Side-chain changes in a nanobody against a Flavobacteriales protein

The target is the pyrroline-5-carboxylate reductase catalytic N-terminal domain-containing protein from Flavobacteriales.

Target sequence: MKIAIIGCGWVGKKLAEYLTGKGHHVIATTTSPDKIQELKTVAAEVHLLDFSKDSETEFLNDMDAAIFSMPISQSSWFKGFEEMQNSFPKTILFSSTGIYPHENRIFTEKDTTDLRPDIAAAEKTVREKYPQTNILRFGGLMGGERSLHNFFRNKEISNPEKRVNYIHYEDILAIVELLLNSDKSSEIYNIVAPEHPTMGEILNGEDGKSGDSYDSGQRIISSELLIREFNYTFLHPDPKFFNP

Starting nanobody, numbered sequentially rather than by an antibody scheme: EVQLVESGGGLVQPGGSLRLSCAASGFTSTLAVMSWVRQAPGKGLEWIGRITFFGSTYYNPSLKSLVTISRDNSKNTLYLQMNSLRAEDTATYYCARPQPVSTATSLTVSGLGYWGQGTTVTVSS

Predicted complex (target, then binder):
Amino acid sequence: MKIAIIGCGWVGKKLAEYLTGKGHHVIATTTSPDKIQELKTVAAEVHLLDFSKDSETEFLNDMDAAIFSMPISQSSWFKGFEEMQNSFPKTILFSSTGIYPHENRIFTEKDTTDLRPDIAAAEKTVREKYPQTNILRFGGLMGGERSLHNFFRNKEISNPEKRVNYIHYEDILAIVELLLNSDKSSEIYNIVAPEHPTMGEILNGEDGKSGDSYDSGQRIISSELLIREFNYTFLHPDPKFFNP
Amino acid sequence: EVQLVESGGGLVQPGGSLRLSCAASGFTSTLAVMSWVRQAPGKGLEWIGRITFFGSTYYNPSLKSLVTISRDNSKNTLYLQMNSLRAEDTATYYCARPQPVSTATSLTVSGLGYWGQGTTVTVSS
Repeated sequence: MKIAIIGCGWVGKKLAEYLTGKGHHVIATTTSPDKIQELKTVAAEVHLLDFSKDSETEFLNDMDAAIFSMPISQSSWFKGFEEMQNSFPKTILFSSTGIYPHENRIFTEKDTTDLRPDIAAAEKTVREKYPQTNILRFGGLMGGERSLHNFFRNKEISNPEKRVNYIHYEDILAIVELLLNSDKSSEIYNIVAPEHPTMGEILNGEDGKSGDSYDSGQRIISSELLIREFNYTFLHPDPKFFNP
Repeated sequence: EVQLVESGGGLVQPGGSLRLSCAASGFTSTLAVMSWVRQAPGKGLEWIGRITFFGSTYYNPSLKSLVTISRDNSKNTLYLQMNSLRAEDTATYYCARPQPVSTATSLTVSGLGYWGQGTTVTVSS
């Protein structure tokens, strides 16, 4: 396939490397000129593209798929994105479970009330232009050089009993490939590891209690729709073990 | 038809090394986690470790210094390299993968729904 990764950041680079290694023709974009040489090691083409500026997008013509990975909480790219003239048969948006309110309950993709306005606006902007877009709402993005111990090495843990909603990048790669090979369109999926250990369990390395209910007193994002629709088995189901 | 076939077992002297293989076939997805498990005579199942399609490994801490798991995705083959073998490593060694929708148990034998027939390793002087 000819696949565009627009706004190719940390996970986008790993995805580009994977898809290129599978024989796809990958085009990556960045707003940062200093990242071009790095991205050329994992993609067939790399282009500067900043939707907040006057940008040419004709190089995106004739793509089989586009993956939109613009900063989901920023609106600076909306106008340029809306003016883009390209057509894509398949589109995927990288969004965030940060869209859900900070309430202690279980959230699913059917929850549409009190959504965070900036993220909701970004999802709407993409979906209005490309109605076929599958929206992937990622939990906290982890794995590889991103580790929870590094994030909290010099920080106070304000609530070690708080359960987490994280996702390993390898599962994102696997799920994107599933969607690229799927007939699914216009769907929303929460992409979160099914286990939700506490911050204390992760940072202390202790085993959590498997099978405990997560719905009482905690904010939990459910990925059950993805699991059921694809019979998906997570490569990294438990954030305690993301960094062995 | 899905199939997992282990090979490479046999007799090895203490301190020796052995490489086991597992050929996987018939699966519609190659992205599943692959695991090694062993069962010593008269004992229960012991989870050894696992590897993702992308090469990330996780090992039973008590066996981590003994084993290395790798895979060759072009051959759909899983490997277990064992070094410094001891008599207590005598066991039948299985490769396995989780059944669909298994989410919590990939670091244990629970939720492993597809198994090979096993290959026997005997460590004896």

Every structure and every shift in binding described here comes from computation, not from measurement.

The first design is F54L+Y58F, in the binder's CDR2. Phe54 lies against target Tyr18, Glu170, Leu173 and Leu235, and Tyr58 against target Phe241 and Pro244. With both changes, the binder is predicted to bind far less readily. It cannot be placed reliably on the target, so its new contacts are unknown. Leucine may fill the site of the Phe54 ring poorly, but the two changes cannot be judged separately.

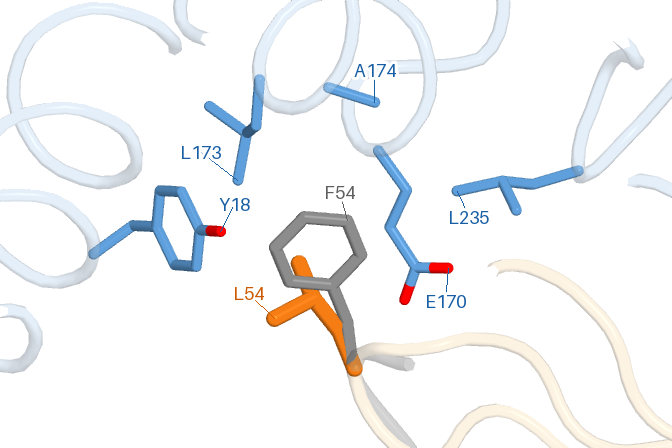
F54L is overlaid on the earlier pose, with the old side chain gray, the new one orange, and target Tyr18, Glu170, Leu173, Ala174 and Leu235 blue. Each close-up shows one of several predicted models, with close polar atoms joined by dashes; the text goes by what most predictions agree on, which may be fewer bonds.

S56K replaces a CDR2 serine that hydrogen-bonds to target Glu170. As modeled, the change appears to impair binding severely, and no dependable pose emerges. Lysine might seem a natural partner for glutamate, but a long, flexible chain probably cannot reproduce the geometry of a short hydroxyl contact.

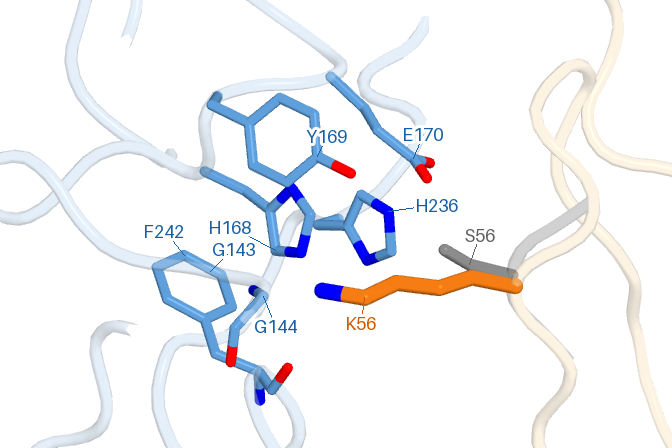
S56K is overlaid on the earlier pose near target His168, Tyr169, Glu170 and His236.

T52Y+P98V alters two binder loops. Thr52 in CDR2 hydrogen-bonds to target Glu170 and rests against Leu235 and His236, while Pro98 in CDR3 meets target Thr233. The predicted interface is much less stable, and its geometry is uncertain. Tyrosine may be too bulky for the threonine's place, and losing proline may loosen CDR3; either could be responsible.

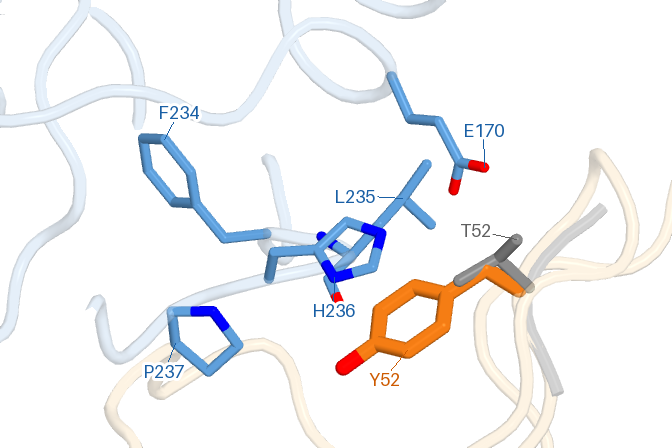
T52Y is overlaid on the earlier pose beside target Glu170, Leu235 and His236.

T57L changes a CDR2 threonine that only grazes target Pro244. It would seem to leave predicted affinity far lower. No reliable placement results, and so slight an original contact does not explain the loss. The threonine may help to hold the shape of CDR2.

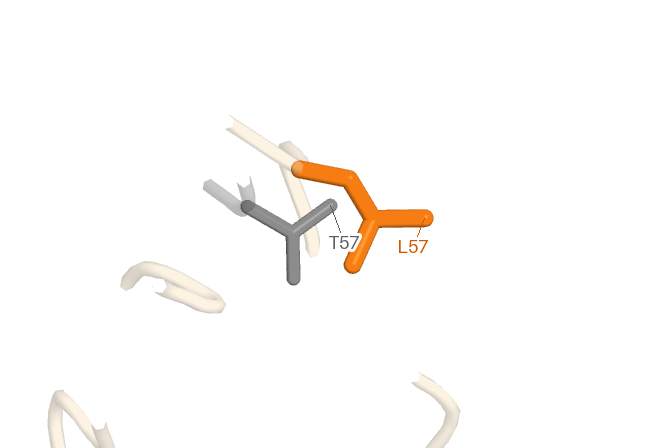
T57L is shown with no target residue close enough to be drawn.

F54Y adds a hydroxyl to the binder ring that sits among target Tyr18, Glu170, Leu173 and Leu235. The variant is expected to bind much worse, and its position on the target is unresolved. A plausible reason is that this largely nonpolar site offers the hydroxyl no suitable partner to repay its removal from water.

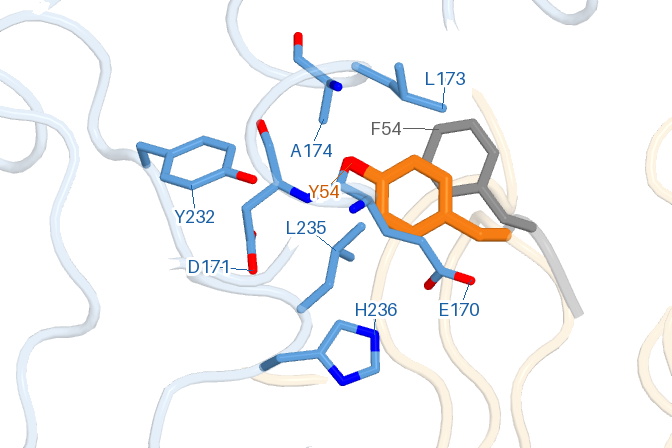
F54Y is overlaid on the earlier pose among target Glu170, Leu173, Ala174 and Leu235.

L31M exchanges a CDR1 leucine that touches target Ala174. Relative to the running best, predicted binding is neither tighter nor looser. Met31 keeps that contact and also reaches target Tyr18, but the greater flexibility of methionine may offset the gain. The change is not kept.

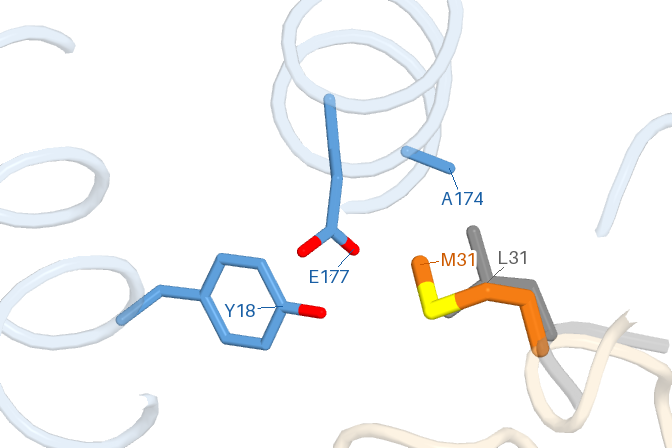
L31M is shown with target Tyr18, Ala174 and Glu177.

T57Y+V101H replaces binder Thr57, which skims target Pro244, and Val101 in CDR3, which leans on target Asn231. The binder is now computed to bind far less readily, with no trustworthy pose. This agrees with the earlier sensitivity of position 57, although the histidine may contribute too.

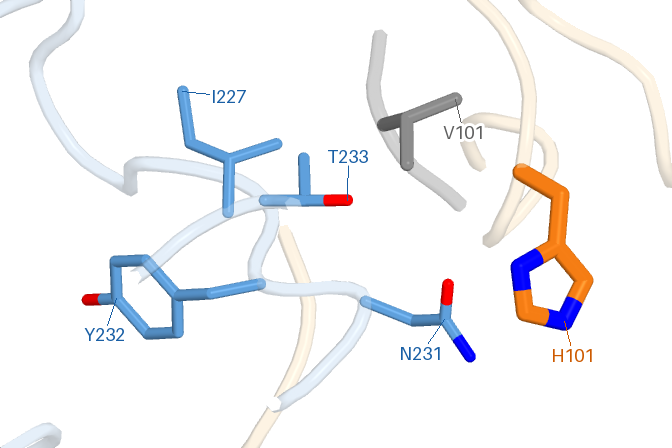
V101H is overlaid on the earlier pose near target Ile227, Asn231, Tyr232 and Thr233.

A104R+L107F enlarges two CDR3 residues: Ala104, which just reaches target Glu195, and Leu107, which lies against target Phe241. In the model, the pair appears to leave binding essentially unaffected. Arg104 only brushes target Pro194, Glu195 and Pro237, with no salt bridge evident, and Phe107 takes over the leucine's contact. The added bulk seems to buy little, and neither change is kept.

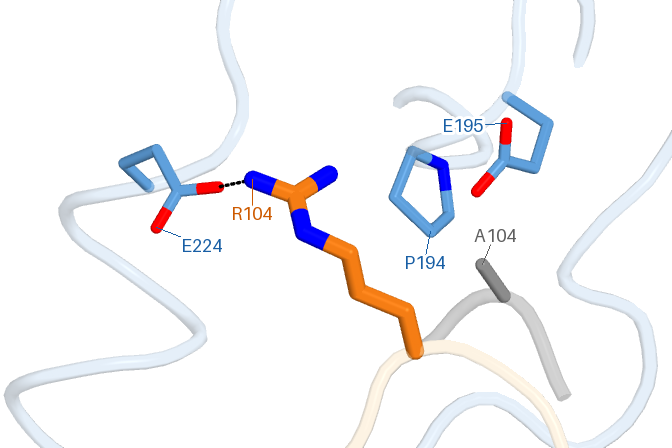
A104R is shown with target Pro194, Glu195 and Glu224.

F54W puts a larger ring where binder Phe54 meets target Tyr18, Glu170, Leu173 and Leu235. The modeled interface is plausibly less stable, though the loss is smaller than with tyrosine. The new contacts cannot be assigned with confidence. Since tryptophan is the bigger of the two replacements, shape and polarity probably matter here as well as size.

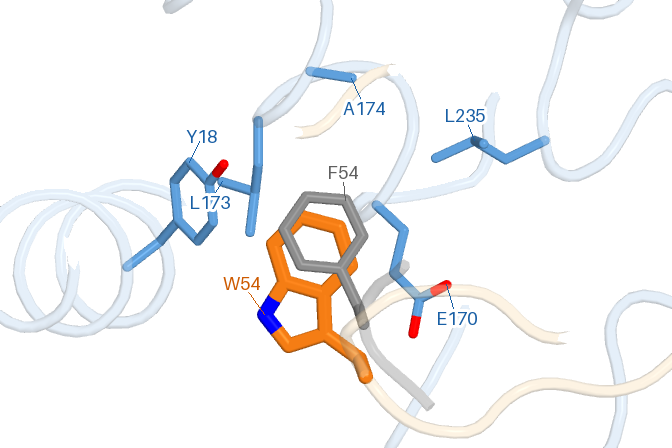
F54W is shown among target Tyr18, Glu170, Leu173, Ala174 and Leu235.

V101G removes the CDR3 side chain that rests on target Asn231. It would seem to leave computed affinity far higher. The backbone of Gly101 now hydrogen-bonds to the backbone of target Asn231 and also to Thr233. Glycine takes up little room and permits conformations that valine resists, which likely lets the loop draw close enough to make these bonds. This design replaces the starting nanobody as the running best.

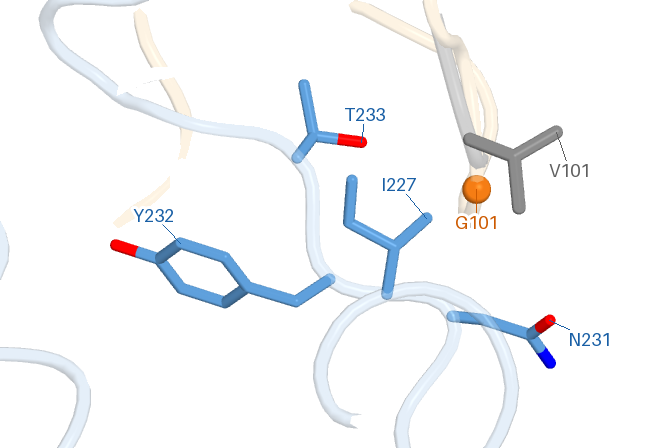
V101G is shown with target Ile227, Asn231, Tyr232 and Thr233.

L31I+A32S changes CDR1 on top of V101G. In this background, binder Leu31 touches target Tyr18 and Ala174, and binder Ala32 has only marginal contact with target Leu235. The variant is predicted to bind better. Ile31 gives up Tyr18 and lies against target Ala174, Glu177 and Leu235, Ser32 remains peripheral, and a backbone hydrogen bond from binder Ser102 to target Thr233 is lost. The repacking of isoleucine is a possible cause, but neither change is tested alone. Both are carried forward.

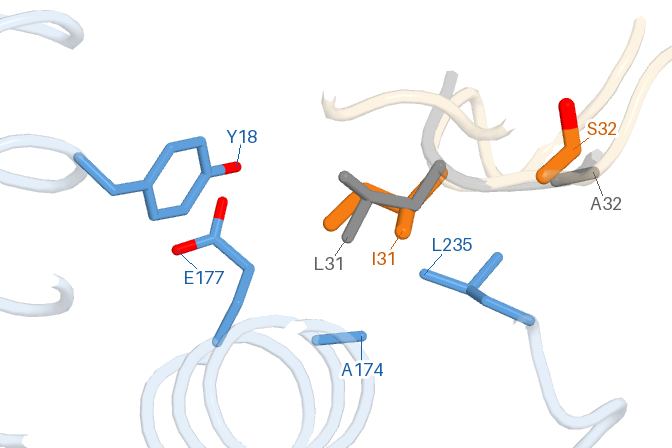
L31I+A32S is shown with target Tyr18, Ala174, Glu177 and Leu235.

F53L replaces a CDR2 ring that lies against target Tyr18. Relative to the running best, it is expected to make a far looser binder. Leu53 scarcely reaches that tyrosine, and binder Ile31 loses target Glu177. New hydrogen bonds, from binder Arg50 to the target's Leu235 backbone and from binder Tyr58 to target His236, do not compensate. The broad aromatic surface seems to be what this position needs.

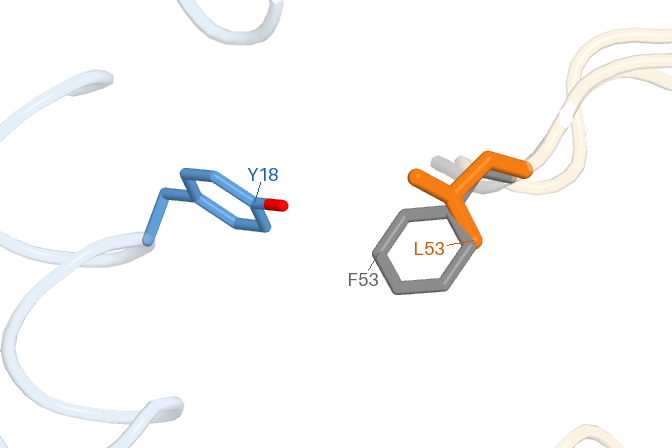
F53L is shown beside target Tyr18.

Y58I puts an aliphatic side chain where binder Tyr58 meets target Phe241 and Pro244. The binder is predicted to bind about as before. Ile58 keeps both contacts, and binder Arg50 gains a hydrogen bond to target His236. This nonpolar patch apparently does not require a ring. The running best keeps its tyrosine.

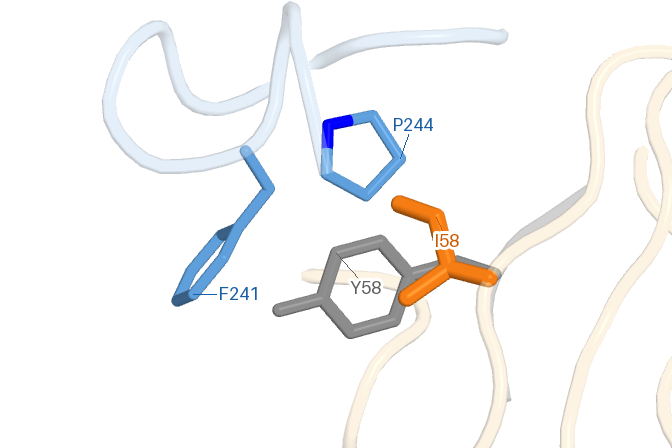
Y58I is shown with target Phe241 and Pro244.

F54H+S56N changes binder Phe54, nestled among target Tyr18, Glu170, Leu173 and Leu235, and binder Ser56, which hydrogen-bonds to the same glutamate. As modeled, the pair appears to impair binding greatly, leaving the pose undetermined. Histidine brings polarity to a mostly nonpolar site, and asparagine changes the reach of the hydrogen-bond donor, so either or both may be at fault.

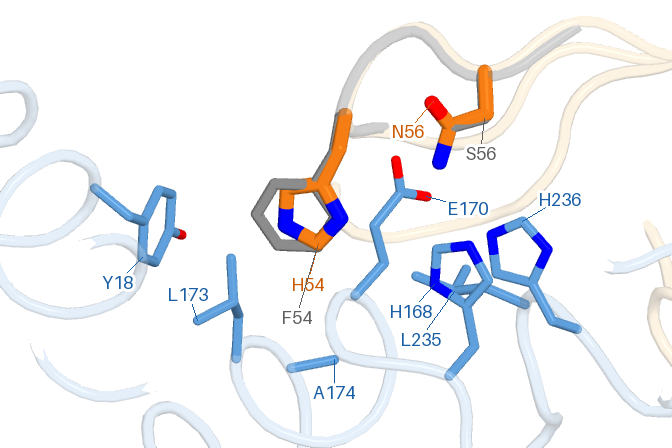
F54H+S56N is overlaid on the earlier pose near target Tyr18, Glu170, Leu173, Leu235 and His236.

V33T+S56D alters Val33 in CDR1, which rests on target Leu235, and Ser56 in CDR2, a hydrogen-bond partner of target Glu170. The computed interface is much less stable. Thr33 retains little contact with the leucine, Asp56 touches target His236 but sets a negative charge beside Glu170, and binder Ile31 loses target Glu177. Repulsion and weaker packing are both plausible causes.

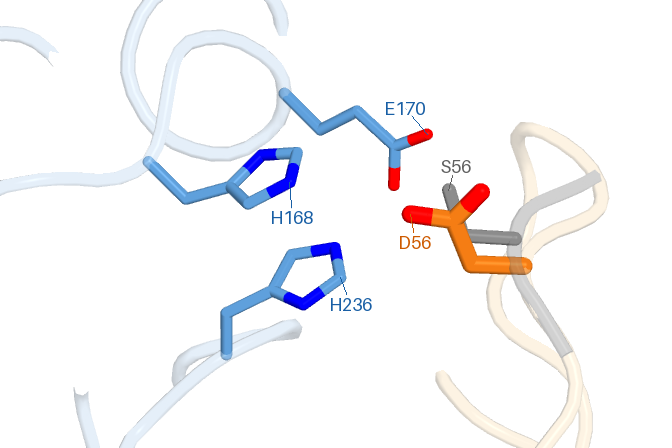
S56D is shown with target His168, Glu170 and His236.

V33G removes the binder side chain that meets target Leu235 from position 33. It would seem to leave predicted affinity far lower. Gly33 hardly reaches the leucine, and hydrogen bonds gained from binder Arg50 and Tyr58 to the target's Leu235 backbone and His236 do not make up the difference. Unlike at position 101, glycine here probably just leaves a gap in the nonpolar packing.

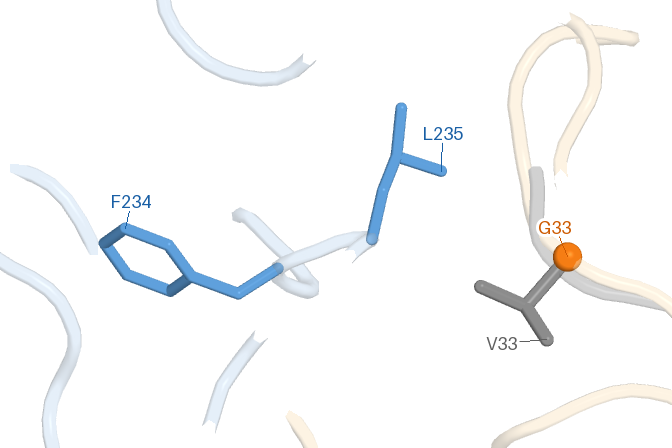
V33G is shown with target Phe234 and Leu235.

Y58L replaces the CDR2 tyrosine that lies against target Phe241 and Pro244. By prediction, the variant probably binds better. Leu58 keeps both contacts, and binder Ser106 now also meets target Phe241. Leucine branches farther from the backbone than isoleucine and may fit the patch more closely, though the partners at position 58 do not distinguish the two. The change is kept.

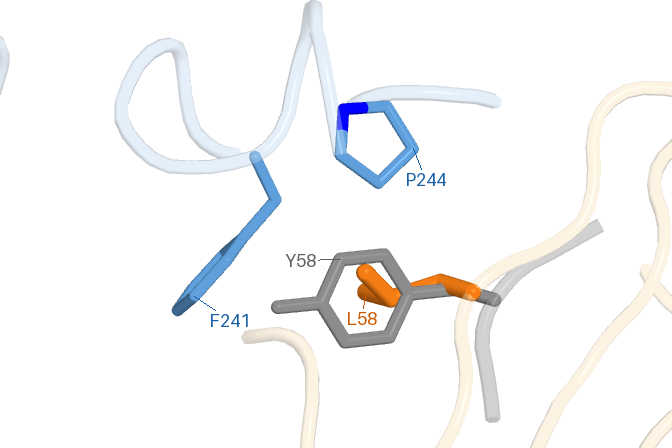
Y58L is shown with target Phe241 and Pro244.

The best design overall is L31I+A32S+Y58L+V101G, which has a confidently modeled interface and is predicted to bind far better than the starting nanobody.

Its sequence is: EVQLVESGGGLVQPGGSLRLSCAASGFTSTISVMSWVRQAPGKGLEWIGRITFFGSTLYNPSLKSLVTISRDNSKNTLYLQMNSLRAEDTATYYCARPQPGSTATSLTVSGLGYWGQGTTVTVSS

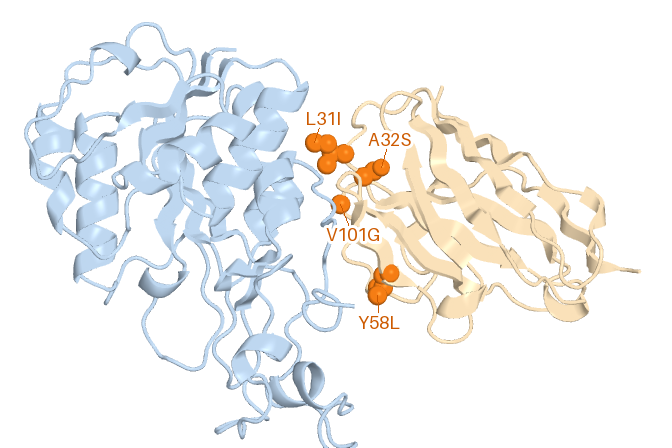
The whole final complex is shown with the target pale blue, the binder pale orange, and side chains that differ from the start as orange spheres.

The predictions favor a binder that covers the target's nonpolar surface around Tyr18, Leu173, Ala174 and Leu235 with closely fitting side chains: phenylalanine at binder positions 53 and 54, valine at 33, and isoleucine at 31, tested together with serine at 32. Target Glu170 is best served by the small hydroxyl groups of binder Thr52 and Ser56, although position 52 is varied only as part of a pair. Against target Phe241 and Pro244, leucine at binder position 58 is preferred to tyrosine or isoleucine, with binder Leu107 also covering the phenylalanine. The largest predicted gain comes from glycine at 101, where the CDR3 backbone bonds to target Asn231 and Thr233.

The predictions disfavor a larger or more polar ring at binder position 54, smaller side chains at 33 and 53, and bulky replacements for Thr57, despite its slight contact. Lysine at 56 is also disfavored, and probably aspartate too. Extra hydrogen bonds elsewhere do not rescue predicted binding when the packing against target Tyr18 or Leu235 is weakened.